Interviewer: What surface of the target does the binder cover?

Designer: A patch of helices, strands and loops on a bacterial BRO family N-terminal domain. The binder is a nanobody. Every structure and binding effect here is computed rather than measured.

Interviewer: The target sequence is: MAKKEVITYSQQTFENIKHTDENGTEFWYARELQKALEYTEYGKFLPVIKKAIEACRKTGFDEGNHFAHVSEMVNIGSGAERKMDSYKLSRYACYLIVMNGDPRKEVIALGQTYFAVKTRQNEI

The starting nanobody is: QLQLVESGGGLVQAGGSMRLSCAASGTIINYDMGWHRQAPGKQRELVAKIGIDSTSYDDSVKGRFTISRDNTKNTVYLQMNSLKVEDTAVYYCAAQVMYGFFFTYWGQGTQVTVSS

Structure prediction before any mutation:
């Protein structure tokens, strides 16, 4: 019971902020992922994103295929919104972000499980 | 750099069948594979996509076209049945890195012409 409830909560949190484009490709917005990973300030989350971008570059992958600059409408208080810089993130980008997050935070470990990148089979 | 080469295109009667092949220069196991087509004067459109456990099709070809893959031959297929004149197009094979945004590698295309 408790293990099933924890997994279900984790999946629903990250799944509820998943978006899908017209080709069926999933993506996440950075400011929504920030909140799911319990970063109260985007300024503390942005360095984690920057480390993930650097990790992507070092593996030789095209970072534009995983991290795209966008604008998001952000609630700045009292119902007001402002257009702020953000990212669209692929599943792989989200994986790299959680791998560079604070490992002491439980939500980071839950994110590592949710965004896990899998090969087709373990014996490949 | 993955290279993709299409074959199997040509002229076919309406109502007929044709099978396209896409040979890859390396392993395709970590790619989602797709077939796109472009008719004269039209934009390129995704026709079919195959991943590890999923396939998807454009509504215009659903029930008539089948995408499949043979990982031992690094080859992707598009079986096209009940062909119509409006299926006439250049067909492109494409590869998308799993968990990324874009189809990154593209073939040169093969012409399919459906005569009435």
């Amino acid at each position: 019971m408790a293990k099933k409830e924890v997994i279900t909560y984790s999946q629903q949190t990250f799944e509820n902020i998943k978006h899908t484009d017209e080709n069926g490709t999933e993506f996440w917005y950075a400011r929504e992922l920030q909140k799911a990973l319990e970063y109260t300030e985007y300024g503390k989350f942005l360095p984690v994103i920057k480390k993930a971008i650097e990790a992507c570059r070092k593996t030789g992958f095209d970072e534009g295929n995983h991290f795209a600059h966008v604008s998001e409408m952000v609630n700045i208080g009292s119902g007001a919104e402002r257009k702020m810089d953000s990212y669209k993130l692929s599943r792989y980008a989200c994986y790299l972000i959680v791998m560079n997050g604070d490992p002491r935070k439980e939500v980071i470990a839950l994110g590592q499980t949710y965004f896990a990148v899998k090969t087709r089979q373990n014996e490949i | 750099q993955l290279q993709l080469v299409e074959s199997g295109g040509g002229l076919v009667q309406a109502g007929g069948s044709m099978r396209l092949s896409c040979a890859a220069s390396g392993t395709i196991i970590n790619y989602d594979m797709g077939w796109h087509r472009q008719a004269p004067g039209k934009q390129r459109e995704l026709v079919a996509k195959i991943g590890i456990d999923s396939t998807s099709y454009d509504d215009s070809v659903k029930g008539r076209f089948t995408i499949s893959r043979d990982n031992t031959k690094n080859t992707v297929y598009l079986q096209m049945n009940s062909l119509k004149v409006e299926d006439t197009a250049v067909y492109y094979c494409a590869a998308q890195v799993m968990y990324g945004f874009f189809f990154t590698y593209w073939g040169q295309g093969t012409q399919v012409t459906v005569s009435s």

Numbering runs sequentially along each chain, with no antibody scheme. What does G100→I do in the binder's CDR3 loop?

Designer: It comes out behind in the prediction. Glycine only grazes target T25, N65, H66 and S90, and the isoleucine variant cannot be placed reliably. There may be little room for a side chain.

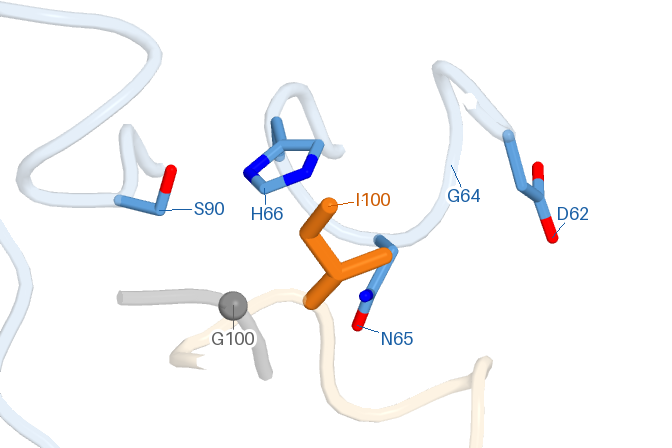
G100→I overlaid on the earlier pose, with the old residue gray, the new one orange, and target residues including N65, H66 and S90 blue. Only one of the repeated predictions is pictured each time, with dashes for its possible hydrogen bonds; the description keeps to bonds found in a majority of the models.

Interviewer: And Y99→Q with T104→H, both in CDR3?

Designer: Predicted binding is reduced. Y99 rests against target R91 and V117 and makes a backbone hydrogen bond to S90, while binder T104 just brushes target N65. The variant has no dependable pose, and neither substitution can be blamed separately.

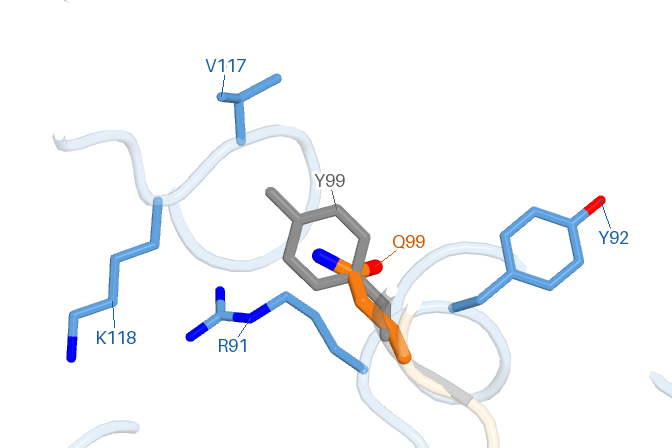
Y99→Q near target R91, Y92 and V117.

Interviewer: What about Y99→H alone?

Designer: That is predicted to be deleterious, and its placement is uncertain. Histidine keeps a ring, but a smaller, more polar one that may cover target R91 and V117 less well.

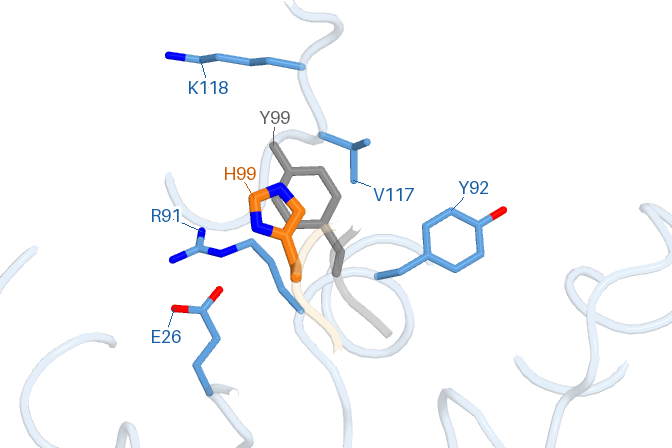
Y99→H overlaid on the earlier pose, beside target R91, Y92 and V117.

Interviewer: How does V97→K with Y99→W fare?

Designer: It falls behind in the prediction, with no trustworthy pose. V97 only skims target N65. Tryptophan might be too bulky for tyrosine's place, or lysine might suit its surroundings poorly.

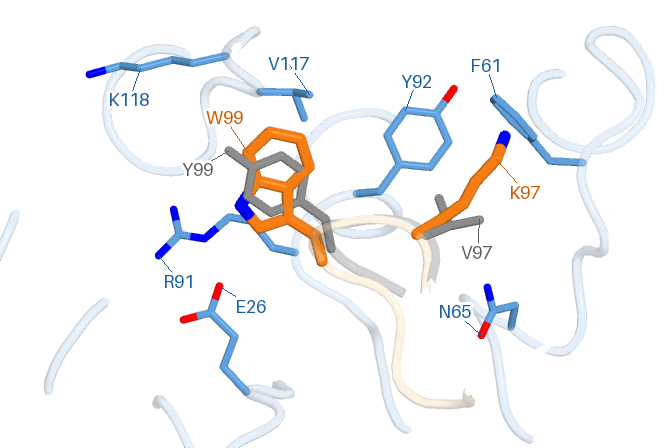
V97→K and Y99→W overlaid on the earlier pose, near target F61, N65 and R91.

Interviewer: And Y99→N with F101→L?

Designer: Predicted binding is reduced, and no clear pose emerges. Binder F101 nestles among target F27, N65, H66, A68, K88, L89 and S90, its backbone hydrogen-bonded to N65. Removing both aromatic rings probably sacrifices much of the packing.

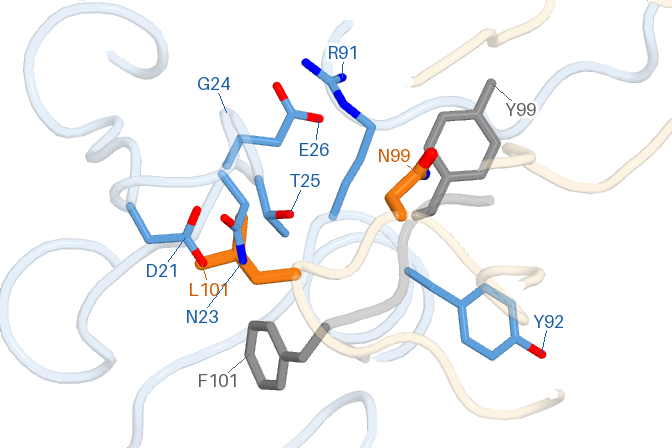
Y99→N and F101→L overlaid on the earlier pose, with target T25, R91 and Y92.

Interviewer: What happens with F101→M and F102→L?

Designer: The pair is predicted to be deleterious. Binder F102 lies against target N65 and bonds to it through the backbone. Flexible aliphatic chains may replace flat rings poorly, though the variant's contacts are unresolved.

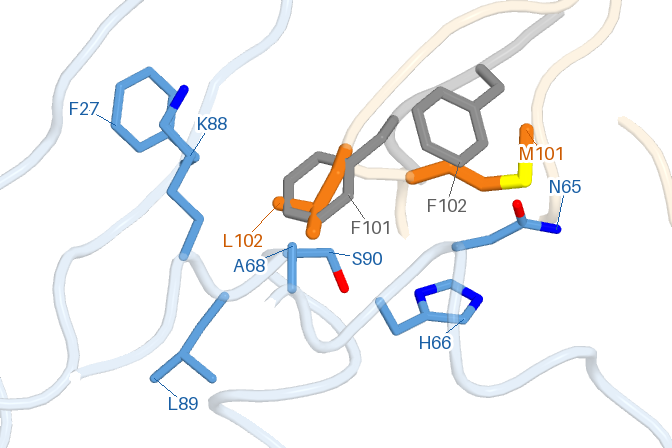
F101→M and F102→L near target F27, N65 and H66.

Interviewer: What about V97→E?

Designer: It comes out ahead in the prediction and becomes the current lead. Where valine hardly reached the target, glutamate packs against its F61 and hydrogen-bonds to N65, H66 and the D62 backbone. A longer chain tipped with acceptors seems to suit these donors. Binder F102 also gains contact with target D62 and G64, while binder Y99 loses its bond to target S90.

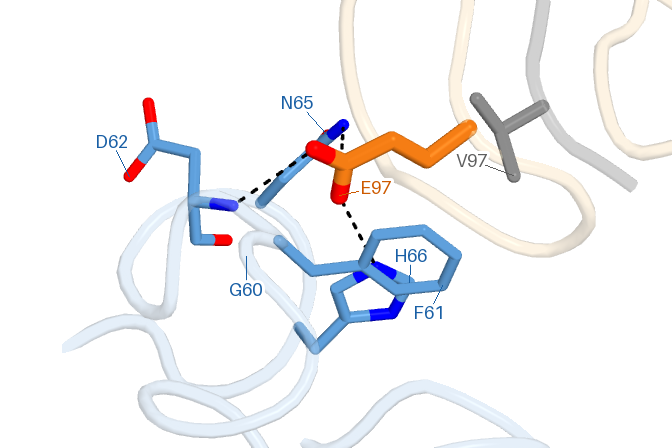
V97→E among target F61, D62, N65 and H66.

Interviewer: On that background, what do Q96→S and T104→S do in CDR3?

Designer: Predicted binding is improved, so both carry forward. Q96, initially bonded to target T25, has no stable partner in the E97 design. S96 hydrogen-bonds to target N65, which position 104 still only grazes. Binder K49 gains a bond to target T25, and binder M98 meets target Y92. The binder's I52, E97 and Y99 lose contacts with target R120, N65 and V117 respectively. The short hydroxyl at 96 may help, but its effect is not isolated.

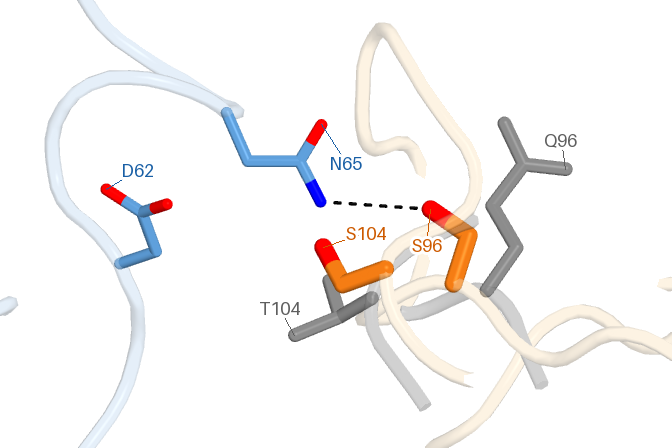
Q96→S and T104→S near target D62 and N65.

Interviewer: And E97→R with Y99→W?

Designer: That lands far behind the current lead in the prediction, without a credible pose. E97 hydrogen-bonds to target H66 and the D62 backbone, and arginine cannot offer the same acceptors. Tryptophan may also disturb the packing against target R91 and Y92.

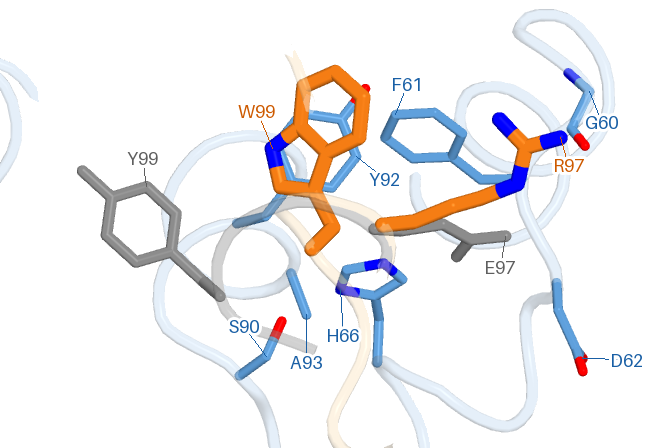
E97→R and Y99→W overlaid on the earlier pose, near target D62, H66 and Y92.

Interviewer: How about E97→S with S104→Y?

Designer: Predicted binding is sharply reduced, and the placement is unreliable. Serine is probably too short to reach glutamate's partners, while tyrosine adds bulk beside target N65. Either could matter.

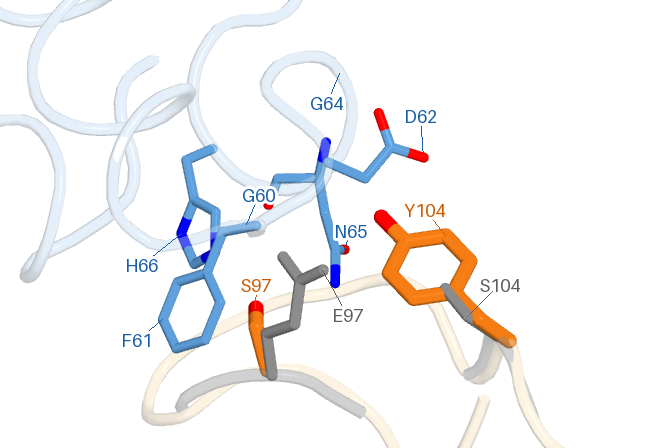
E97→S and S104→Y overlaid on the earlier pose, near target D62, N65 and H66.

Interviewer: What comes of M98→N with F102→R?

Designer: This variant comes out behind in the prediction. R102 keeps the contacts with target G64 and N65 and adds a salt bridge to D62. Binder I29 gains contact with target Q121, and binder G51 and I52 gain backbone bonds to target R120. But methionine's packing against target F61 and Y92 gives way to faint contact with H66 and K118. That hydrophobic loss may outweigh the gains.

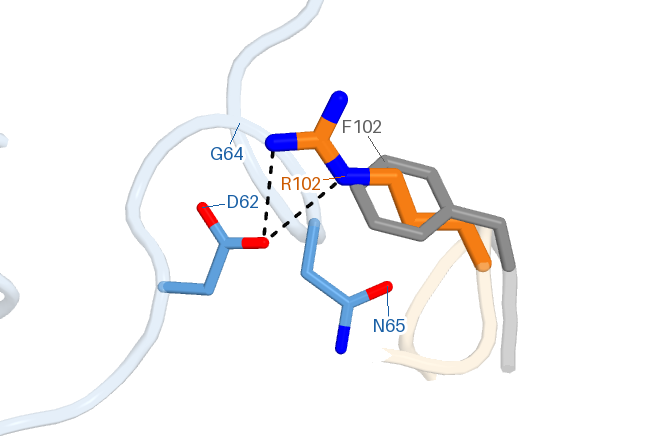
F102→R beside target D62, G64 and N65.

Interviewer: And D53→Y, in CDR2, with F101→L?

Designer: Together they are predicted to be strongly deleterious. Position 53 shifts from target N122 to E123 and I124. Leucine keeps the backbone bonds to target N65 but loses F27 and A68, suggesting an underfilled pocket. Binder M98 also loses target Y92, and binder F102 trades target G64 for A68.

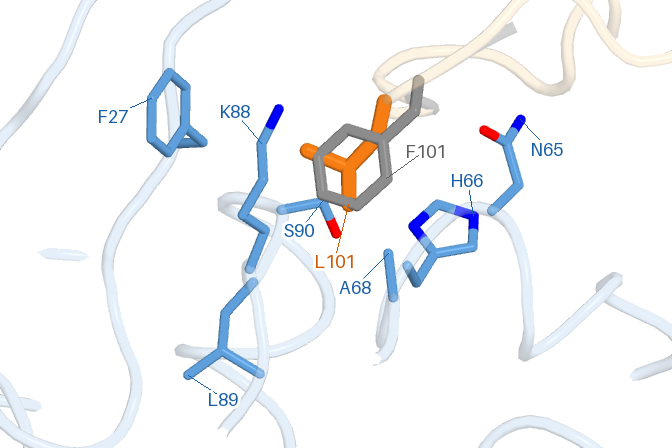
F101→L among target F27, H66, A68 and K88.

Interviewer: What about S56→F, in CDR2, with F102→H?

Designer: Predicted binding is greatly improved, making this the current lead. S56 has no lasting contact, whereas phenylalanine lies across target E22, N23 and G24, and binder K49 gains a bond to the target's N23 backbone. H102 gives up target G64 but keeps the packing and backbone bond to N65, adding another hydrogen bond there. Both the wider footprint and the polar ring plausibly contribute.

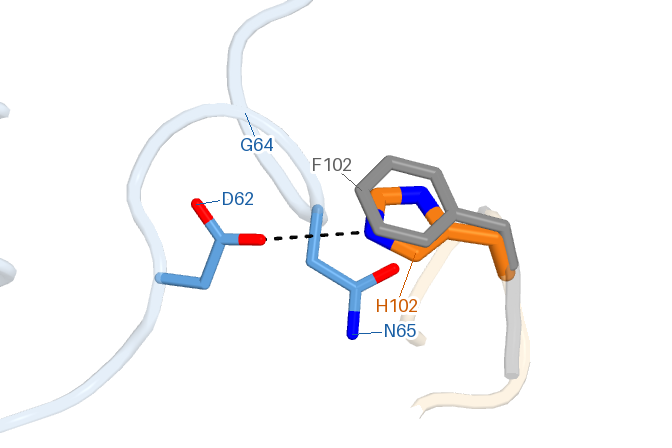
F102→H beside target D62, G64 and N65.

Interviewer: How do N30→G, in CDR1, and S96→T compare?

Designer: They are predicted to be neutral, so the current lead stays. Position 30 is at the interface's fringe either way. Threonine, with a hydroxyl like serine's, preserves the bond to target N65, and binder E97 regains its own bond there without evident benefit.

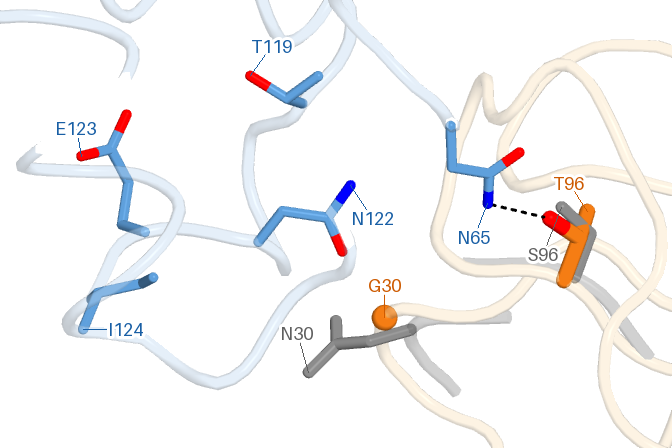
N30→G and S96→T with target N65, N122 and E123.

Interviewer: And Y99→S with S104→T?

Designer: The prediction puts that far behind. Tyrosine's packing against target R91, Y92 and V117 is replaced by glancing contacts with T25, H66 and S90, and binder E97 loses its bond to target H66. Position 104 remains marginal, so the missing ring is the likelier cause.

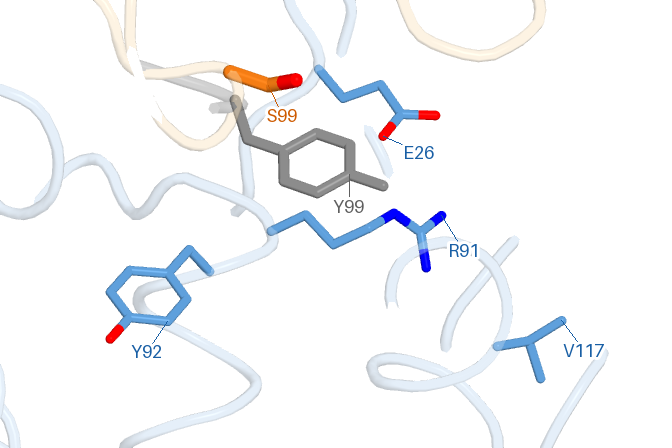
Y99→S near target R91, Y92 and V117.

Interviewer: What does G100→Y do?

Designer: Predicted binding is greatly reduced, with no convincing pose. Glycine lightly touches target T25, N65 and H66. As with isoleucine, a large side chain may crowd that space or prevent a backbone turn that glycine allows.

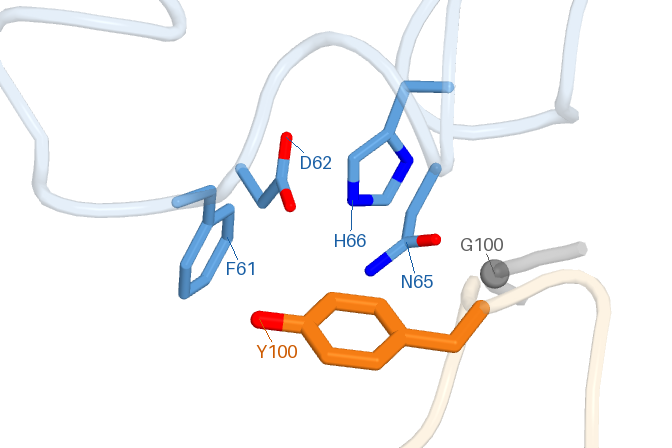
G100→Y near target F61, D62, N65 and H66.

Interviewer: And S96→G with F101→Y?

Designer: That pair is predicted to be highly deleterious. Glycine forfeits serine's bond to target N65. Tyrosine keeps the backbone bonds and adds a hydrogen bond to the target's K88 backbone, but loses packing with A68, L89 and S90. Its hydroxyl may displace the ring, although the two effects cannot be separated.

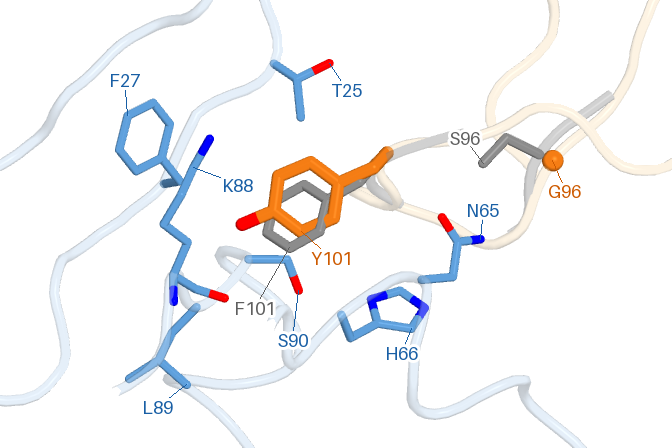
S96→G and F101→Y near target F27, N65 and K88.

Interviewer: Which design ranks highest overall?

Designer: The one carrying S56→F, Q96→S, V97→E, F102→H and T104→S. It is far ahead of the start in predicted binding, with a confidently modelled interface.

Its sequence is: QLQLVESGGGLVQAGGSMRLSCAASGTIINYDMGWHRQAPGKQRELVAKIGIDSTFYDDSVKGRFTISRDNTKNTVYLQMNSLKVEDTAVYYCAASEMYGFHFSYWGQGTQVTVSS

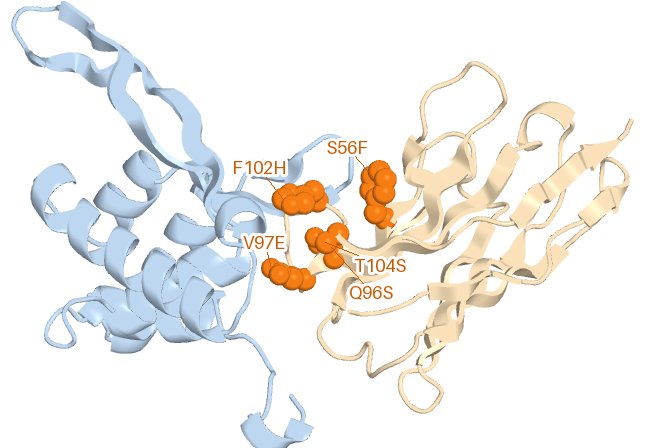
The final complex, with the target pale blue, the binder pale orange, and side chains that differ from the start as orange spheres.

Interviewer: What does this target want from a binder?

Designer: The predictions favor a CDR3 that combines aromatic packing with hydrogen bonds around target N65 and H66. That means phenylalanine at binder position 101 for the pocket by target F27 and L89, and tyrosine at 99 against target R91, Y92 and V117. Glutamate at 97, reaching target H66 and the D62 backbone, is the only gain shown in isolation.

With support only from paired substitutions, they also favor a small hydroxyl side chain at binder position 96, methionine at 98, and histidine at 102 together with phenylalanine at 56. They disfavor bulk in place of the binder's G100 and variants that replace its Y99, F101 or E97. An added salt bridge or hydrogen bond need not improve predicted binding when packing is lost alongside it.